Designing a minibinder against a Fusobacterium amidase

The target was an N-acetylmuramoyl-L-alanine amidase from Fusobacterium, possibly a single domain of the full protein, from a family that cleaves bacterial cell wall peptidoglycan. Its site consisted mostly of loops, with smaller stretches of helix and strand.

Target sequence: MEKVALVVGHNERSKGAYSTVLNESEFDYYKEIATLINQMDESIDIYIRKPNTSYTREMSQVINSINLHTYKYVFELHFNNVTDSKVNGALCLAYHNSTKGLSIAKEFLERLCKEYNLKNKGIVKIKSSNERGGFGICKTNCPYVLIEPFFGNNMEANKFVDKEKFANFLLKFIQEV

Starting binder: SPFSGMTAEERFAEFERLLEDNDELRDEFEEKFGNADPDDEDVQIRMSLDVERLEDIYDDRQAQ

Modelled complex:
């Protein structure tokens, strides 16, 4: 059976955005989510960029490791953050010509938005490695979807404080899709 | 990365400082968003995605 992998979007050197609603950085939040998922199902591979001098050096190592496998798909885990605290919704980024990646992203958004009562902002189609998320999306050998389930500065982020609940949602999705 | 662990407001302030110091990035940003409606939600989302991209580019440049 083909395996699924998760990429934590940031690392200890560069932790990503800080959510004043969650009171956590992207990295600290998703490191815990990924840890919970791996404890519940060890067949799900977890990738965290090993700290190095730059993003490209770190991410190239992750991509090379992913490409040694034939994953069913990969999720890269993020949340958005904008100054306007009223901006909300869930979105995904995926390669513009990936039929499987676009299908997985669509299904993820449909289930997530139903479960959490969120606005579905849809899929941002990525064409090149120099766009947001483009390194993983364009350079891996498998369907690759970057998820942005909420905005960290928006009050809906409170729906994701229960990490065990969100980890279980993700695991159920991975087991069924 | 100077953006690591910053709130939305802190990231935007740091991004503005980056643009003040880099004419090429400032011109690119103005080309993309200079005529865009800042109250449009889709514009705000596109800008946030571009800020994330520029943070990675900036991080790579600082390592050189």
């Amino acid at each position: 059976m083909e395996k699924v992998a998760l990429v934590v979007g940031h690392n200890e050197r560069s932790k990503g955005a800080y959510s004043t609603v969650l009171n956590e950085s992207e990295f600290d939040y998703y490191k815990e989510i990924a840890t919970l998922i791996n404890q519940m199902d060890e067949s799900i591979d977890i990738y965290i960029r090993k700290p190095n001098t730059s993003y490209t050096r770190e991410m190239s190592q992750v991509i090379n490791s992913i490409n040694l496998h034939t994953y069913k798909y990969v999720f890269e885990l993020h949340f958005n953050n904008v100054t306007d605290s009223k901006v909300n919704g869930a979105l995904c980024l995926a390669y513009h010509n990936s039929t499987k990646g676009l299908s997985i992203a669509k299904e993820f958004l449909e289930r997530l938005c139903k479960e959490y009562n969120l606005k579905n902002k849809g899929i941002v189609k990525i064409k090149s490695s120099n766009e947001r998320g483009g390194f993983g999306i364009c350079k891996t050998n498998c369907p690759y979807v970057l998820i942005e389930p909420f905005f960290g500065n928006n009050m809906e982020a409170n729906k994701f404080v229960d990490k065990e609940k969100f980890a279980n949602f993700l695991l159920k999705f991975i087991q069924e899709v | 990365s100077p953006f690591s662990g910053m709130t939305a407001e802190e990231r935007f302030a740091e991004f503005e400082r980056l643009l003040e110091d880099n004419d090429e990035l400032r011109d690119e940003f103005e080309e993309k968003f200079g005529n865009a409606d800042p109250d449009d939600e889709d514009v705000q989302i596109r800008m946030s995605l571009d800020v994330e991209r520029l943070e990675d580019i900036y991080d790579d440049r600082q390592a050189q």

The 64-residue binder met the site with its N-terminal loop and its first and third helices. Each trial made swaps in the current lead, initially this starting design, and was judged against it. All structures and binding changes were computed, and none was confirmed by measurement.

Trial 1 combined Ala8→Glu, Arg11→Met, Leu49→Ile and Glu52→Asp, and the predicted interaction lost much of its strength. Ala8 had nestled against target Asn81, Val82, Thr83 and Asn153, and Leu49 against target Val124 and Arg132. Glutamate may have crowded the first spot, but no reliable pose emerged to show which swap mattered.

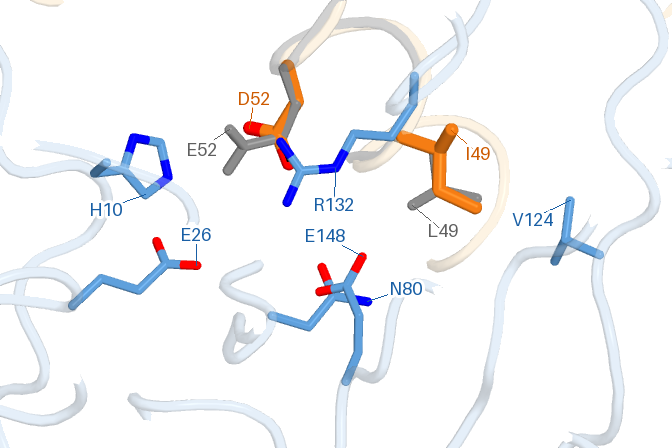
Leu49→Ile and Glu52→Asp near target Val124, Arg132 and Glu148, with old side chains gray, new ones orange and target residues blue. Each close-up shows one of several predicted models, with close polar atoms joined by dashes; some don't hold up in repeat predictions, and the text doesn't count them.

With Arg11→Leu, Glu52→Trp and Asp56→Phe in trial 2, the complex was expected to be far less stable. The old side chains had touched target Ala17, Arg132 and Tyr55, respectively. Hydrophobic replacements may have suited this largely polar surface poorly, although the variant's placement was too uncertain to tell.

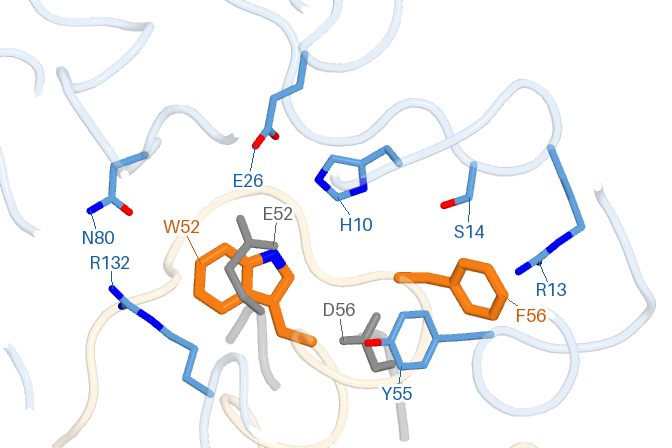
Glu52→Trp and Asp56→Phe near target Tyr55, Asn80 and Arg132.

In trial 3, Ser4→Asp, Gln44→Met and Asp56→Ser made predicted binding much weaker. Ser4 had hydrogen-bonded to the backbone of target Lys15, and Gln44 to target Asp84, a bond methionine's side chain cannot donate. Without a dependable model of the complex, the cause remained open.

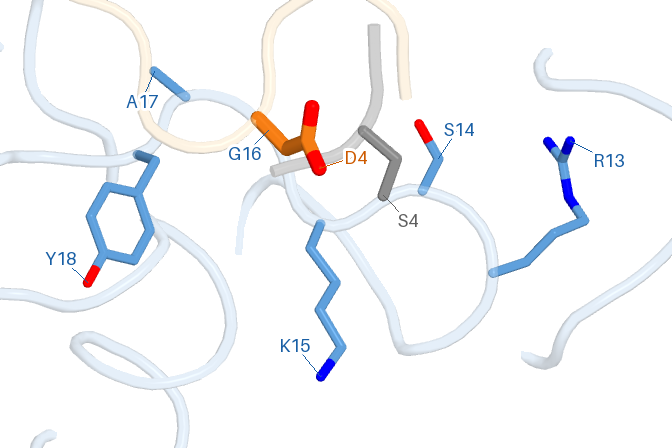
Ser4→Asp, overlaid on the earlier pose, near target Ser14, Lys15 and Gly16.

Trial 4 tested Glu52→Gln alone, and the modelled interaction kept about the strength of the current lead. Glutamine removed a negative charge near target Glu26, still rested against target Arg132, and formed hydrogen bonds to it and to target Asn80. This apparently tidier chemistry brought no clear gain, and the swap was not kept.

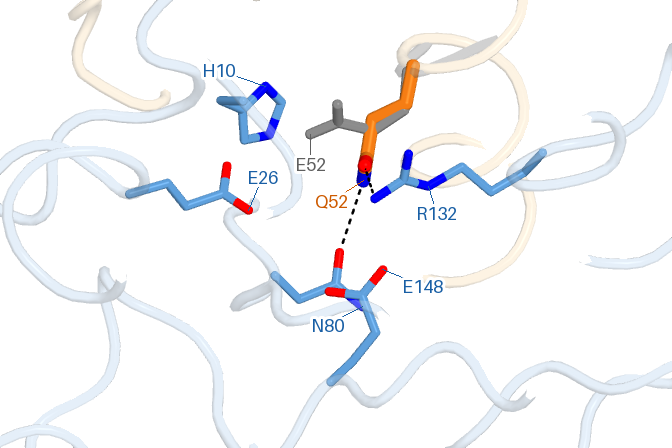
Glu52→Gln near target Glu26, Asn80 and Arg132.

Given Ala8→Ser, Glu41→Arg and Asp42→Thr in trial 5, the complex was predicted to be much less stable. Glu41 had formed salt bridges with target Lys119 and Lys121, and Asp42 with the latter. Reversing one charge and removing the other plausibly spoiled this pairing, though no trustworthy pose was found.

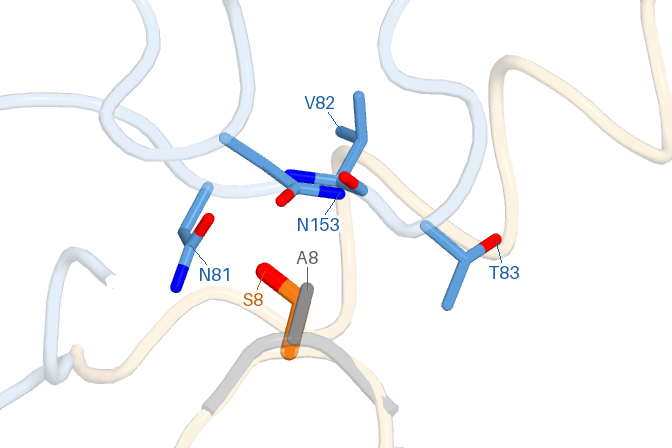
Ala8→Ser, overlaid on the earlier pose, near target Asn81, Val82, Thr83 and Asn153.

In trial 6, Asp59→Met made computed binding weaker. Aspartate had formed a salt bridge with target Arg13 and a hydrogen bond to the backbone of target Tyr55. Methionine made no lasting contact, and binder Ala63 also left target Thr53 and Ser54, suggesting that the carboxylate had anchored this end of the helix.

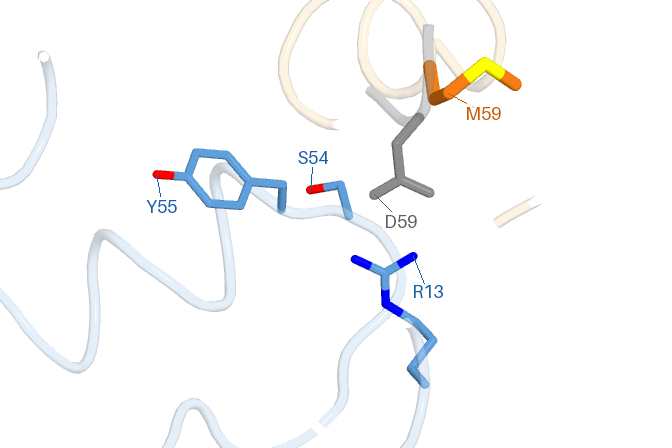
Asp59→Met near target Arg13, Ser54 and Tyr55.

Trial 7 paired Val51→Gln with Leu54→Val, and the predicted interaction gained strength, making this variant the current lead. Neither position steadily touched the target before or after. Binder Glu52 moved away from target Glu26 and formed a salt bridge with target Arg132, though it now lay near target Glu148. Any benefit was probably indirect, perhaps through the seating of the third helix.

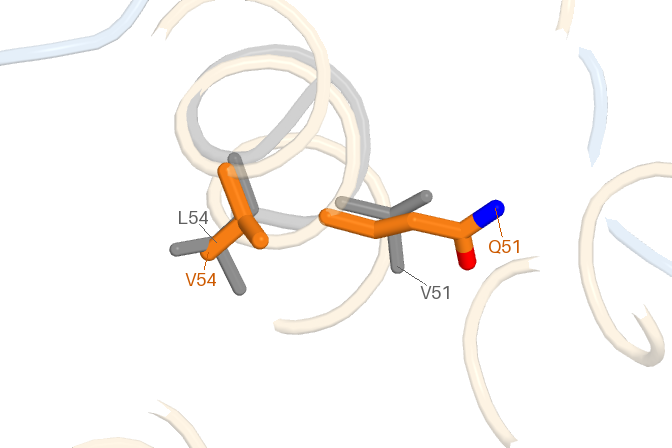
Val51→Gln and Leu54→Val, with no target residue close enough to be drawn.

With Ser4→His, Glu9→Arg and Glu52→Val in trial 8, the complex was expected to be far less stable. Valine could not preserve the salt bridge to target Arg132, and histidine might have crowded target Ser14 and Lys15. Glu9 had only grazed target Thr83. The variant could not be placed reliably, so these explanations were tentative.

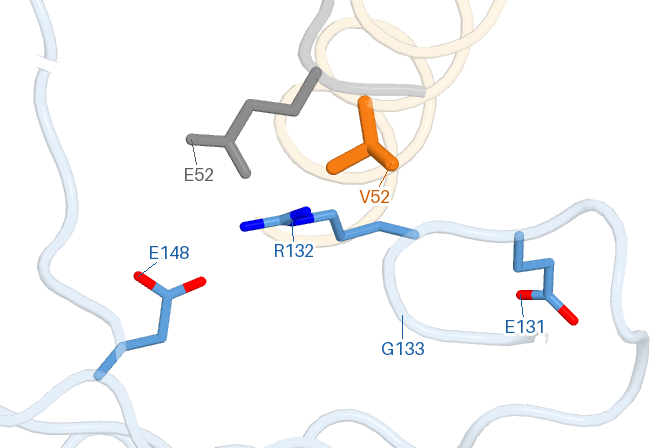
Glu52→Val, overlaid on the earlier pose, near target Glu131, Arg132 and Glu148.

Trial 9 revisited Glu52→Gln, which made predicted binding essentially no different and was not carried forward. Glutamine stayed against target Arg132, giving up the salt bridge but also the repulsion from target Glu148. The two effects may have cancelled.

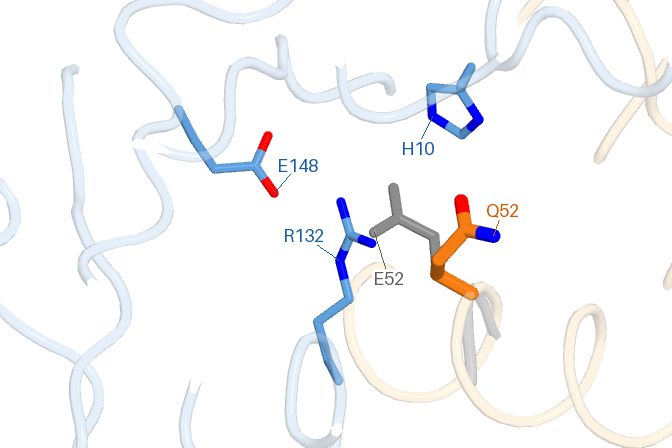
Glu52→Gln near target His10, Arg132 and Glu148.

In trial 10, the variant with Phe29→Tyr, Gln44→Ala and Glu52→Gln lost a great deal of modelled binding strength and had no convincing pose. Glu52→Gln alone had been neutral, which cast suspicion on the other swaps. Alanine could not hydrogen-bond to target Asp84 as Gln44 had, while Phe29, with no steady target contact, might have mattered to the binder's fold.

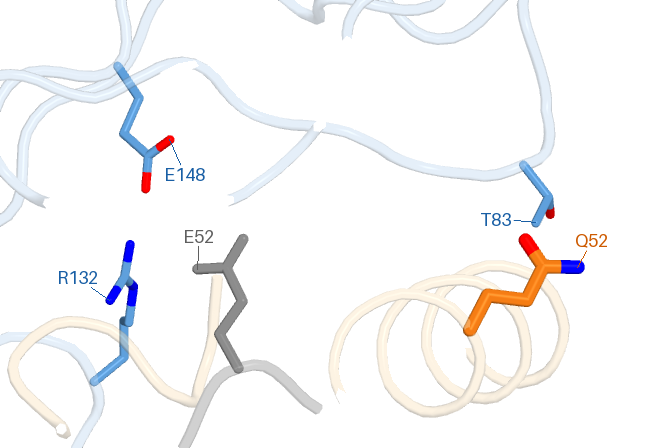
Glu52→Gln, overlaid on the earlier pose, near target Thr83, Arg132 and Glu148.

Once the binder acquired Phe12→Gln in trial 11, the complex was predicted to be more stable, and this became the current lead. Both side chains lay against target Thr83, but an amide may have suited that polar neighbour better than an aromatic ring. Binder Ala8 regained contact with target Asn153, while binder Glu52 lost both its salt bridge and its proximity to target Glu148.

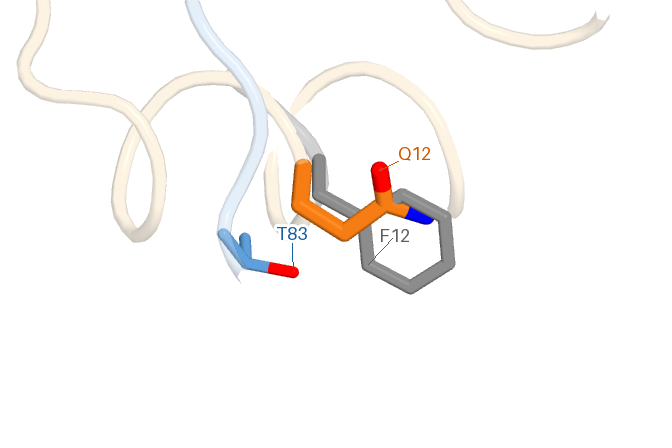
Phe12→Gln beside target Thr83.

In trial 12, Glu24→Asp, Glu31→Ala, Asp39→Glu and Glu52→Gln made computed binding stronger, and all were carried forward. The first three positions had no steady target contact, and residue 52 simply remained against target Arg132. The contacts did not explain the gain, and no single swap could be credited.

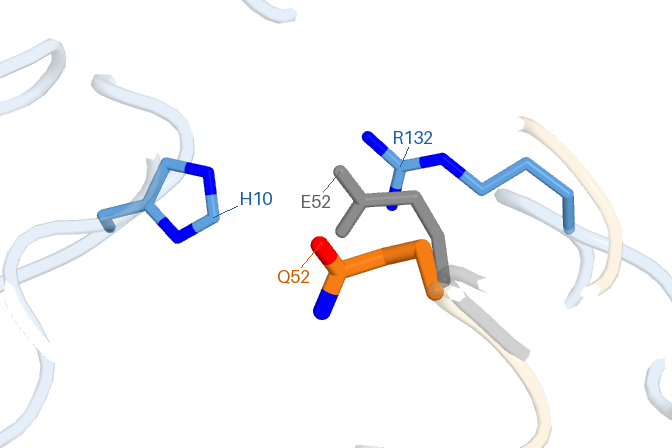
Glu52→Gln near target His10 and Arg132.

Trial 13 brought Arg11→Glu, Asp27→Ala and Glu28→Ala, and the predicted interaction gained strength, so the current lead changed again. Arg11's hydrogen bond to the backbone of target Asn81 disappeared, while binder Arg53 gained hydrogen bonds to target Asn130. The alanines made no steady target contact but may have stabilized the second helix, since alanine favors helical structure.

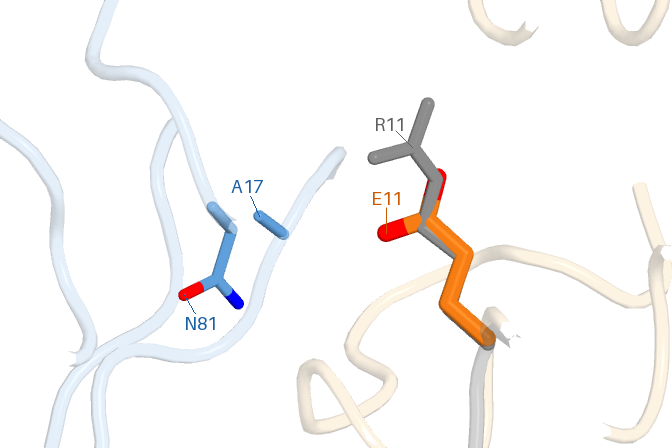
Arg11→Glu near target Ala17 and Asn81.

With Gln12→Ser in trial 14, the complex was expected to be about as stable as before, and glutamine stayed. Serine only brushed target Thr83. This suggested that close packing there mattered little, and that the earlier gain had come from replacing phenylalanine with something smaller or more polar.

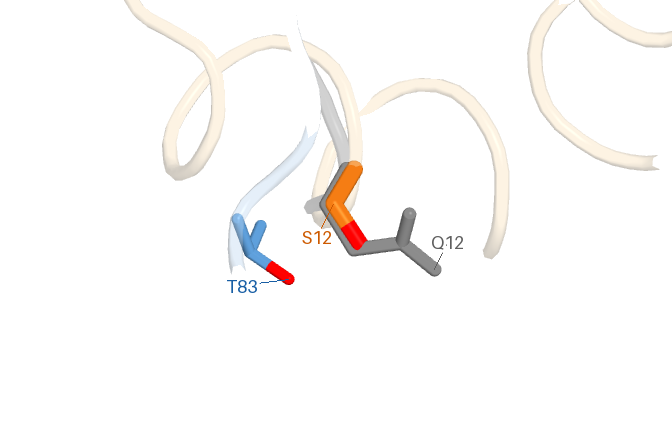
Gln12→Ser beside target Thr83.

In trial 15, Ala8→Met, Glu9→Val, Asp42→Arg and Asp59→Glu made predicted binding much weaker. Met8 lost touch with target Asn153, and Arg42 forfeited the salt bridge to target Lys121. Glu59 still paired with target Arg13 but no longer bonded to the backbone of target Tyr55. Binder Gln44 also lost its hydrogen bond to target Asp84, so the damage may have been cumulative.

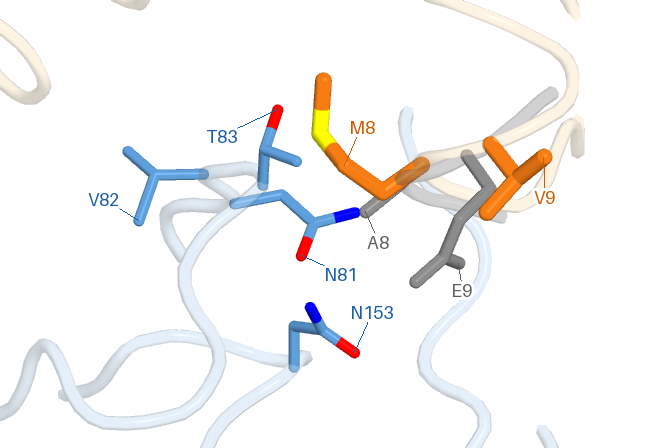
Ala8→Met and Glu9→Val near target Asn81, Val82, Thr83 and Asn153.

Trial 16 combined Ser4→Asn, Ala8→Asn, Glu41→Arg and Arg46→Gln, and the modelled interaction fell far below the current lead in strength. Both asparagines made new hydrogen bonds, but Asn8 lost alanine's snug packing, and Arg41 could not pair with target Lys119 and Lys121. Binder Gly5 and Met6 also lost their backbone bonds to target Gly16 and Tyr18, suggesting that the larger side chains had displaced the loop.

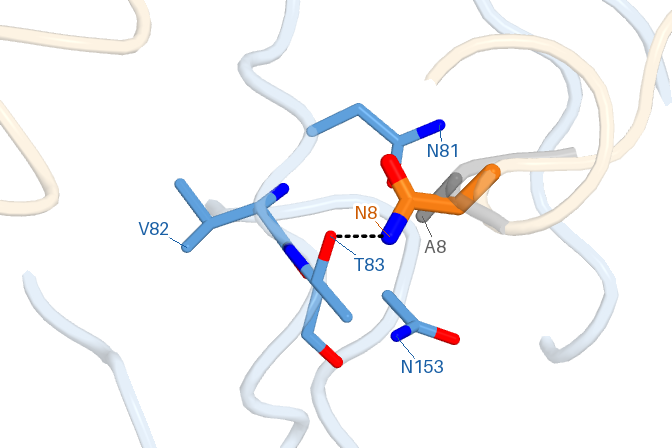
Ala8→Asn near target Asn81, Val82, Thr83 and Asn153.

Given Gln44→Lys and Arg46→Trp in trial 17, the complex was predicted to be far less stable. Lysine might in principle have paired with target Asp84, as glutamine had through a hydrogen bond, and Arg46 had made no steady target contact. No credible pose was obtained, leaving the loss unexplained.

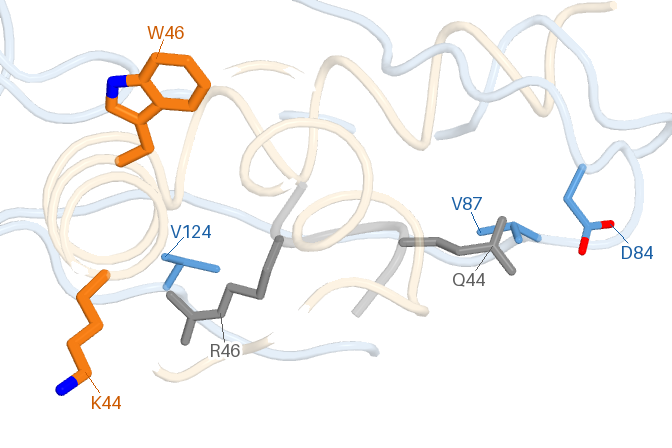
Gln44→Lys and Arg46→Trp, overlaid on the earlier pose, near target Asp84, Val87 and Val124.

In trial 18, Asp60→Glu and Ala63→Leu made computed binding weaker. Glu60 kept hydrogen bonds to target Thr56, but both it and binder Asp59 lost their bonds to the backbone of target Tyr55. Leu63 lacked alanine's contact with target Thr53 and Ser54. The longer side chains probably fitted this spot less closely, and a new salt bridge between binder Asp56 and target Arg132 did not compensate.

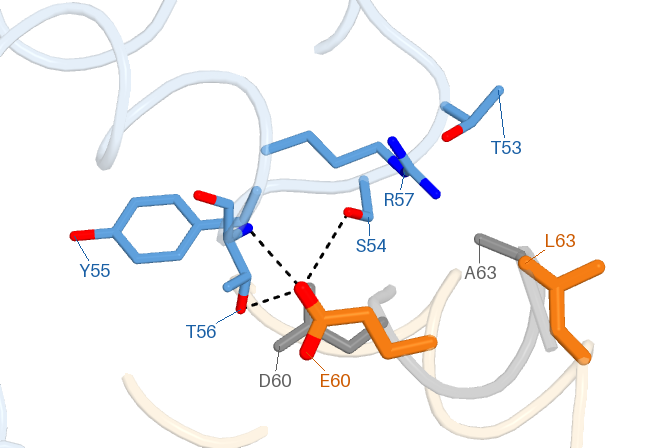
Asp60→Glu and Ala63→Leu near target Thr53, Ser54, Tyr55 and Thr56.

The best design was that of trial 13, which held the swaps from trials 7, 11, 12 and 13. It had a confidently modelled interface and was predicted to bind far better than the starting binder.

Final binder: SPFSGMTAEEEQAEFERLLEDNDDLRAAFEAKFGNADPEDEDVQIRMSLDQQRVEDIYDDRQAQ

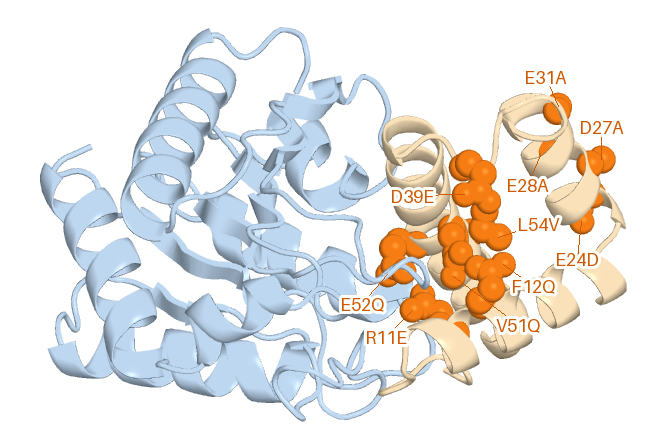
The whole final complex, with the target pale blue, the binder pale orange and side chains that differ from the start as orange spheres.

For this target, the predictions favored a binder whose Ser4, Gly5 and Met6 lay along the target loop from Ser14 to Tyr18, with a small Ala8 against target Asn81 to Thr83. On the third helix, they favored acidic residues at 41 and 42 facing target Lys119 and Lys121, Gln44 at target Asp84, and short carboxylates at 59 and 60 engaging target Arg13, Tyr55 and Thr56, followed by a small Ala63. Hydrophobic contact came from binder Ile45, against target Val87 and Phe151, and binder Leu49, against target Val124 and Arg132, while binder Arg53 bonded to target Asn130. Among these positions, only 59 was tested alone, so the other preferences were less certain.

Position 12 was better served by a polar side chain than by phenylalanine, and position 52 accepted glutamate or glutamine. The predictions argued against bulk at 8 and 63, positive charge at 41 and 42, and loss of the carboxylate at 59. The predicted gains came from designs that preserved these anchors while changing residues at the edge of the interface or away from it.